Redesigning a minibinder against a Pseudomonadota phosphoesterase

The target is a phosphoesterase from Pseudomonadota, or possibly one domain of it.

Target sequence: MGARGAARQGLTPSGRRGHTRKPGRHRLDSDRIGVISDTHGLLRPEALAALAGVGHILHGGDISDPAHLDRLARIAPLHAIRGNVDRGDWADALPETRTITLAGMQIYMIHDLKALDFDPAARGIDVVISGHSHAPRIAEEGGVLYLNPGAAGRRRFRLPITLAYLWAENGRPRAELHPLPV

Starting binder sequence: MLTIKEIKKKMSEMIKKGDVLLMVRGNYLFIILVDKNGGVDDIEKIPLTKEQKKYFEKVVKEYDKKKKKQ

Folding the sequences together gives this model.
């Protein structure tokens, strides 16, 4: 009998902070989750074109116009949180944070990442989605994927106009930033 | 499920309202009405049969071609 060591599962090198990864070849559009944030009262047709065909949409807050929730929900099942500028009865009906399970991933949504006051990994969270900064970012820390899709609304500062895709690949969360052609 | 004729009527009605983007994604036709400020004014998401998908992929390509000539 030859000695065979047990294969180690799940060990990956730490990803580079802020590094964008290409999606896998075999993704169906409906297997992807669209992640959009900080639309600030402008829902761009280019954003809807990029989201067309996704299985779910997550909105990270700072919506400003409740009609845009209805429009996004026509594209795919929508899960949204309240951002800092969202006010009124419609905004009061949105949670400030949300935990949701999609494609086997435990996803935590919080508009301002600085308000995160627990260890997501200790709660079994796989993905943290945030907005607020308008700065697109993908980072992996402590086995948790941190995703800020950037801002998809009016151009502010000199930041790109972006959204993101999120999916599960071989039991692991993956993300990709998607600059809008604007 | 709408017929091809009914879908084309919805397209025509939206195009009469203003600038429209058309696309086929998965088994759906999306009709997006763009407002004068460059935002989205209205959306239709219409399920398509397999045969309708082939038809509307061609229609969208021809629509985009005509729009570029303008």
């Amino acid at each position: 009998m030859g000695a065979r060591g047990a294969a180690r599962q799940g060990l990956t090198p730490s990803g580079r902070r802020g590094h964008t990864r290409k999606p896998g070849r075999h993704r169906l559009d409906s297997d992807r989750i669209g992640v959009i944030s900080d639309t600030h009262g402008l829902l761009r047709p280019e954003a809807l074109a990029a989201l067309a065909g996704v299985g779910h949409i997550l909105h990270g807050g700072d919506i400003s116009d409740p009609a845009h929730l209805d429009r996004l929900a026509r594209i795919a099942p929508l899960h949204a949180i309240r951002g800092n500028v969202d006010r009124g009865d419609w905004a009061d009906a949105l949670p400030e944070t949300r935990t949701i399970t999609l494609a086997g991933m435990q996803i935590y949504m919080i508009h301002d990442l600085k308000a995160l006051d627990f260890d997501p990994a200790a709660r079994g969270i796989d993905v943290v989605i945030s907005g607020h900064s308008h700065a697109p970012r993908i980072a992996e820390e402590g086995g948790v994927l941190y995703l800020n899709p950037g801002a998809a609304g009016r151009r502010r500062f000199r930041l790109p106009i972006t959204l993101a895709y999120l999916w599960a690949e071989n039991g692991r969360p993956r993300a990709e930033l998607h600059p809008l052609p604007v | 499920m709408l017929t091809i004729k009914e879908i084309k009527k919805k397209m025509s009605e939206m195009i009469k309202k203003g600038d429209v983007l058309l696309m086929v994604r998965g088994n759906y036709l999306f009709i997006i009405l763009v407002d004068k400020n460059g935002g989205v004014d209205d959306i239709e998401k219409i399920p398509l049969t397999k045969e309708q998908k082939k038809y509307f992929e061609k229609v969208v390509k021809e629509y985009d071609k005509k729009k570029k000539k303008q």

All structures and outcomes here come from computation, so they describe predicted binding rather than anything measured.

The first variant makes the swap R25S in the binder, and predicted affinity decreases sharply. The arginine, on the binder's first strand, rests against target A52, whereas serine leaves no reliably modelled complex. Serine may be too short to replace it. The starting design remains the parent, the design on which the next variant is built.

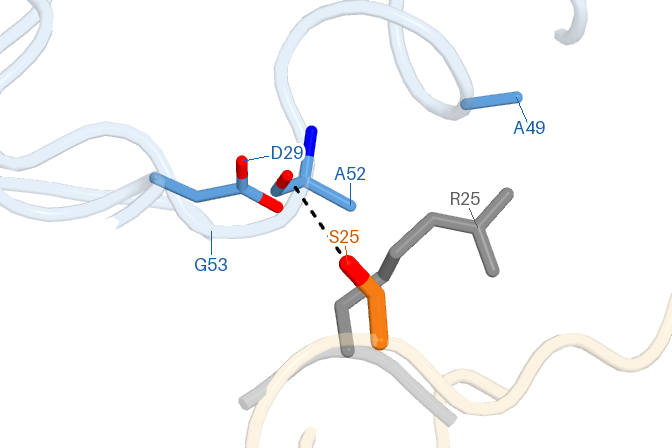
R25S near target D29, A49, A52 and G53, with the old side chain gray, the new one orange and target residues blue. These views use one predicted model apiece and draw its polar contacts as dashes; a bond that most other predictions lack is treated as absent in the text.

G38L/K45H is predicted to be strongly deleterious. In the parent, binder loop residue G38 grazes target L42, R44 and P45, while K45 on the third strand hydrogen-bonds to the backbone of target I75. The variant cannot be placed with confidence, and either swap could be responsible.

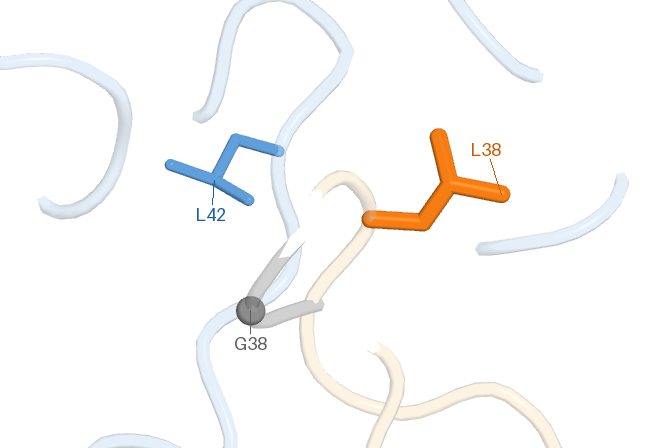
G38L beside target L42, overlaid on the parent's pose.

With F30Y, predicted binding is much stronger. Both rings, on the binder's second strand, lie against target A52 and I75. Elsewhere, binder V40 trades a backbone hydrogen bond to target R71 for packing against it, and binder I43 gains packing against target R74. Tyrosine keeps the aromatic surface and adds a hydroxyl, though these small contact changes do not explain so large a gain. This variant becomes the parent.

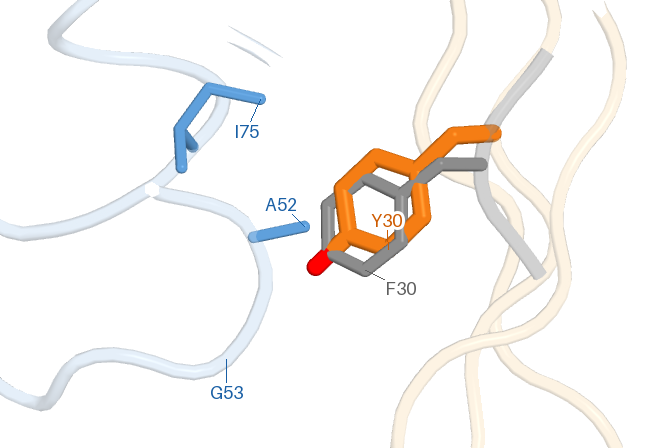
F30Y with target A52, G53 and I75.

G38L/I43R greatly decreases predicted affinity. Binder I43, on the third strand, sits against target R71, R74 and I75, and its backbone hydrogen-bonds to that R74. No dependable pose emerges for the variant. A positive charge beside two target arginines is plausibly unfavorable, although the loop leucine may also contribute.

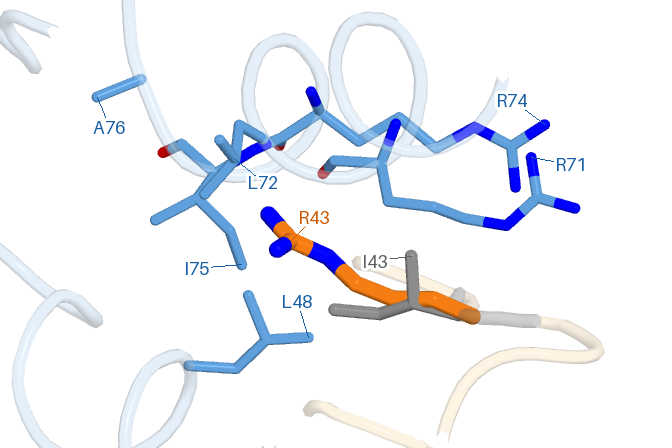
I43R overlaid on the parent's pose, near target L48, R71, R74 and I75.

D41M/I43V is predicted to be beneficial. Binder position 41 keeps its backbone hydrogen bond to target R71, which needs no particular side chain. Binder V43 retains the contacts with target R71 and R74 but touches L48 in place of I75. Meanwhile, binder K45 settles against target I75, and binder V40 returns from packing against target R71 to hydrogen bonding with it. The smaller valine may seat the strand better, but neither swap is tested alone. Both are carried forward.

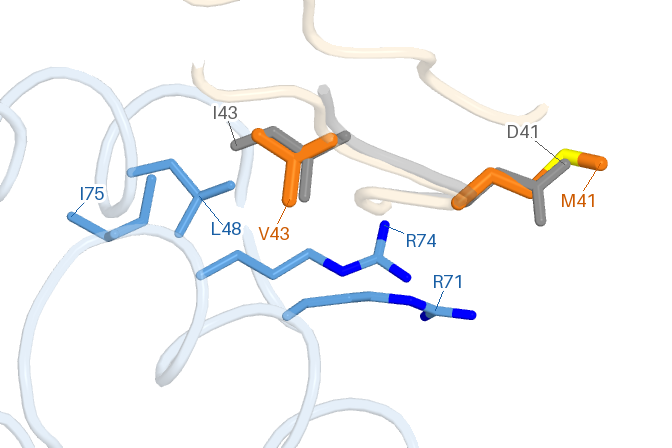
I43V and D41M with target L48, R71, R74 and I75.

For V40Y/V43Q, predicted binding is far weaker. The parent's loop residue V40 nestles against target L43, P45 and L48 and forms a backbone-to-backbone hydrogen bond with that L43. Binder V43 also touches target L48. The variant has no trustworthy pose, perhaps because a bulky ring and a polar amide suit this hydrophobic patch poorly.

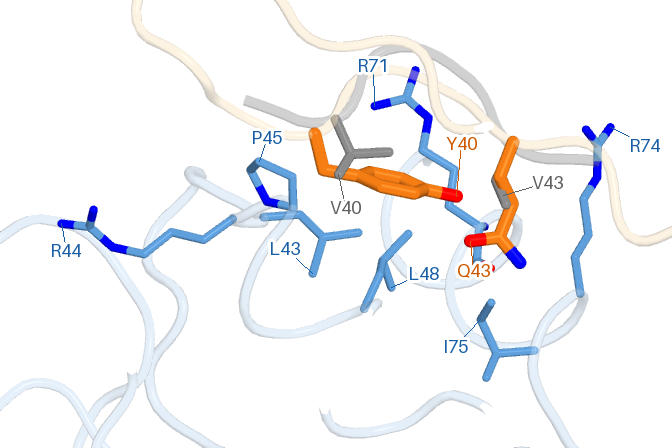
V40Y and V43Q overlaid on the parent's pose, near target L43, P45, L48, R71 and R74.

Predicted affinity decreases steeply with L21I/R25W. On the parent's first strand, L21 meets target P45 and R25 meets target A52. The variant's placement is uncertain. Losing the arginine is a reasonable suspect given R25S, but the branching of the new isoleucine could matter too.

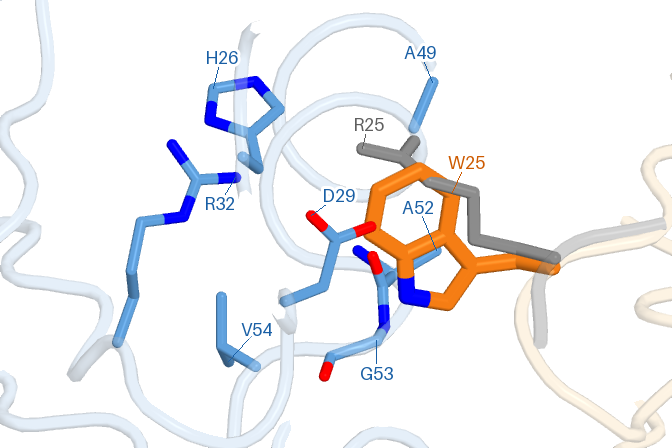
R25W overlaid on the parent's pose, near target H26, D29, R32 and A52.

R25I alone is predicted to be highly deleterious. Isoleucine could in principle cover target A52 as the arginine does, yet no convincing complex results. Hydrophobic character alone therefore seems insufficient at binder position 25, where arginine's reach or charge may count.

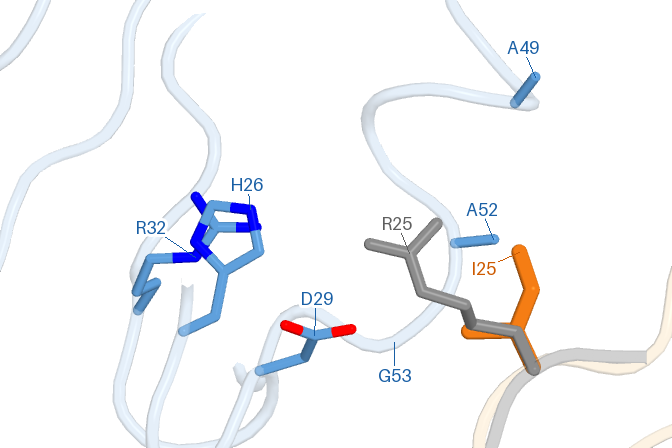
R25I overlaid on the parent's pose, near target D29, A49, A52 and G53.

G38L/M41Y makes predicted binding much weaker. Binder L38 only brushes target L42, and binder Y41 merely keeps the backbone hydrogen bond to target R71, so the added bulk brings no new packing. Binder V43 also exchanges target L48 for I75. Every variant containing G38L has fared badly, which suggests that the loop needs glycine's flexibility, though that swap is never isolated.

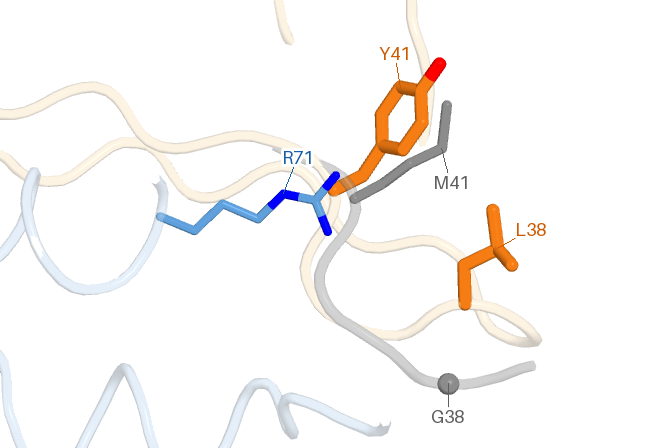
M41Y and G38L with target R71.

With G39D/V40I, predicted affinity decreases markedly. Where binder G39 made only glancing contact, D39 lies against target L42 and hydrogen-bonds to target H68 and the L43 backbone. Binder I40 keeps valine's packing and adds target R44 and R71, but loses the backbone hydrogen bond to R71. The new aspartate also sits near target D65, and binder V43 loses target L48. Charge repulsion and poorer seating may outweigh the added contacts.

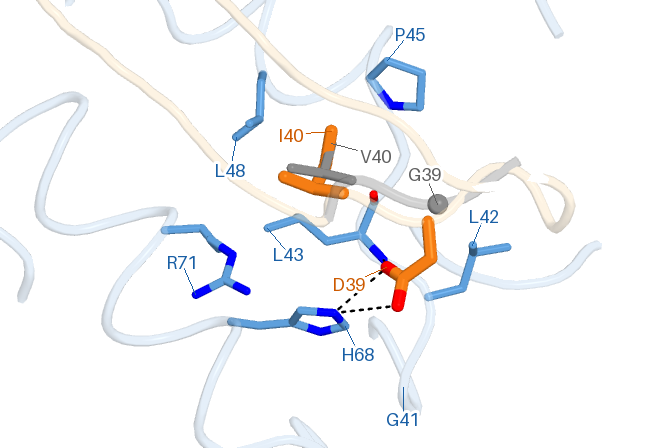
V40I and G39D with target L42, L43, P45, L48, H68 and R71.

L21Y/R25F is predicted to be very deleterious. Binder Y21 still touches target P45, and F25 extends the contact with target A52 to D29 and G53. The contacts do not clearly explain the loss, although a phenyl ring cannot offer target D29 the complementary charge that arginine can.

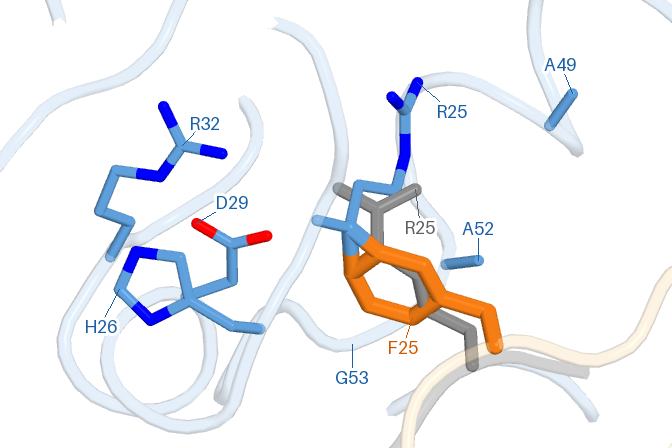
Binder swap R25F with target H26, D29, R32, A52 and G53.

Predicted binding is much weaker for V40D/M41W. Binder D40 gives up valine's hydrophobic contacts and backbone hydrogen bonds, and only skims target R71. The pose shifts, with binder W41 now covering target P45, L48 and R71 and bonding to the L43 backbone, while binder V43 loses target L48. The patch apparently disfavors a carboxylate, and tryptophan does not make up the difference.

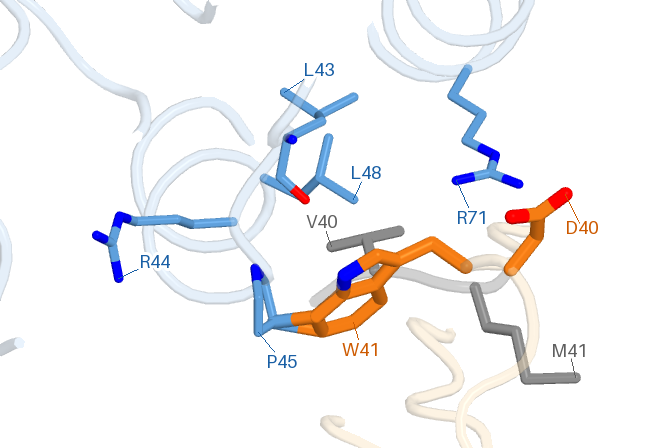
V40D and M41W near target L43, P45, L48 and R71, with the parent overlaid on the new pose.

M23Q causes a large decrease in predicted affinity. The methionine, on the binder's first strand, lies across target A49 and A52, whereas the glutamine variant cannot be positioned reliably. The two side chains are similar in size, so the likely problem is a polar amide facing alanine methyl groups.

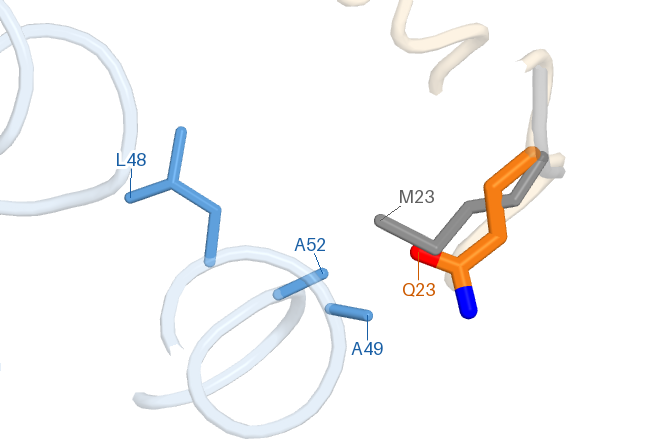
M23Q overlaid on the parent's pose, near target L48, A49 and A52.

With L21M/M23L, predicted affinity increases. Binder M21 keeps the contact with target P45, and binder L23 touches target A49 but no longer A52. On the second strand, binder I32 gains target P45. Both swaps preserve hydrophobicity while changing shape, which may together improve the fit against this target helix. The variant becomes the parent.

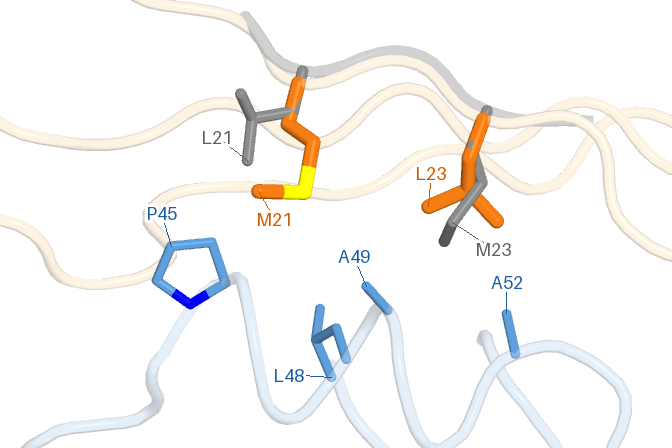
M23L and L21M with target P45, L48, A49 and A52.

L23E is predicted to be severely deleterious. The parent's leucine covers target A49, and glutamate yields no credible pose. As with M23Q, the likely cost is removing a polar group from water without giving it a partner.

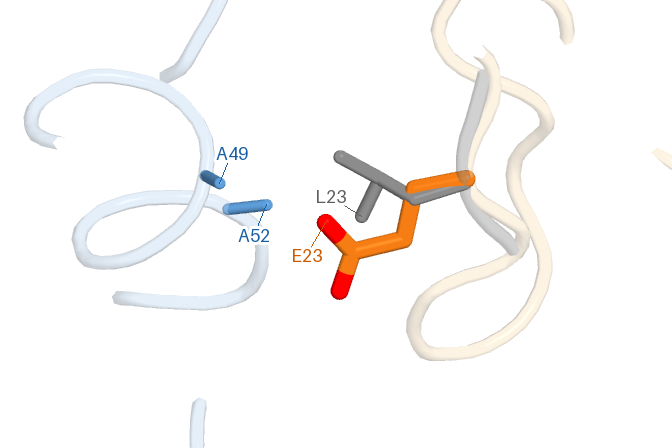
L23E overlaid on the parent's pose, beside target A49 and A52.

For V43F, predicted binding is weaker. The ring keeps valine's contacts and adds target I75, while binder M21 gains target E46 and binder R25 bonds to the backbone of target A49. However, binder Y30 loses a hydrogen bond that the parent makes to the backbone of target G53, and binder I32 loses target P45. Accommodating the larger side chain seems to disturb the neighboring strands.

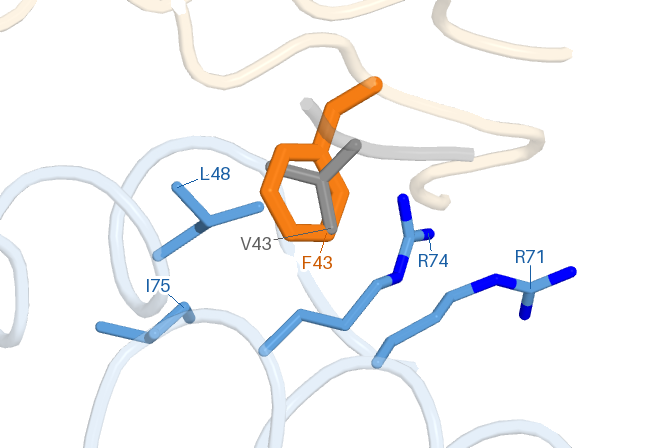
V43F with target L48, R71, R74 and I75.

R25M/I32M sharply decreases predicted affinity. In the parent, binder R25 forms a salt bridge with target D29 and both touches target A52 and hydrogen-bonds to its backbone, while binder I32 covers target P45 and L48. The variant is modelled in a different pose, with M25 against target P160, T162, L177 and P179, and M32 against target A135 and L159. Losing arginine's polar interactions may help dislodge it, but the two effects cannot be separated.

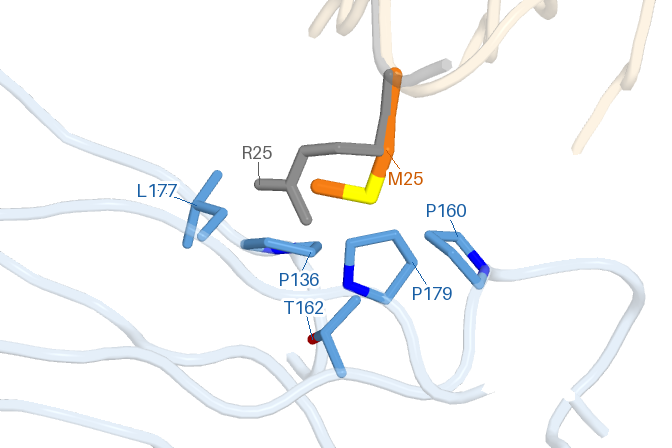
R25M near target P160, T162, L177 and P179, with the parent overlaid on the new pose.

The best design overall carries L21M/M23L/F30Y/D41M/I43V. Its predicted binding is much stronger than that of the starting design, and its interface is modelled with confidence.

Final binder sequence: MLTIKEIKKKMSEMIKKGDVMLLVRGNYLYIILVDKNGGVMDVEKIPLTKEQKKYFEKVVKEYDKKKKKQ

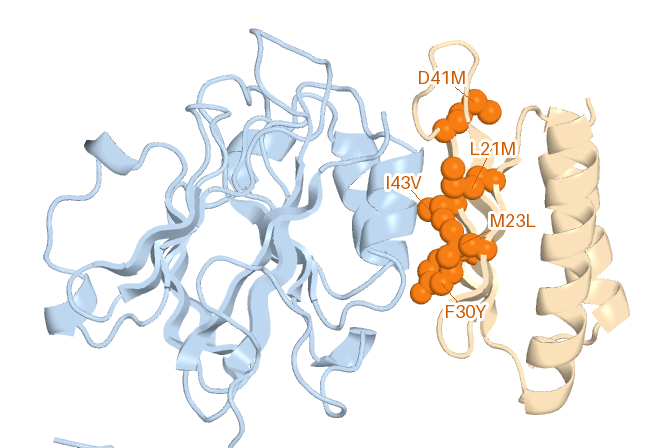
The final complex, with the target pale blue, the binder pale orange and side chains that differ from the start as orange spheres.

Against this target, the predictions favor a binder that presents moderately sized hydrophobic side chains to target P45, L48 and A49. Binder M21, L23, I32, V34, V40 and V43 supply that surface. Binder backbone groups at positions 40, 41 and 43 add hydrogen bonds to target L43, R71 and R74, while binder D42 pairs with target R74 and binder K45 engages target I75.

The predictions also favor tyrosine at binder position 30, the only swap shown to help on its own, which in the final model covers target A52 and I75 and bonds to the G53 backbone. Position 25 favors arginine, able to reach both target A52 and D29, over every replacement tried.

They disfavor polar or charged side chains at binder position 23 and phenylalanine at 43. On the less certain evidence of paired swaps, they also argue against replacing the binder's loop residues G38, G39 and V40, or putting arginine or glutamine at 43. Extra contacts alone do not ensure stronger predicted binding, particularly when existing ones are lost in exchange.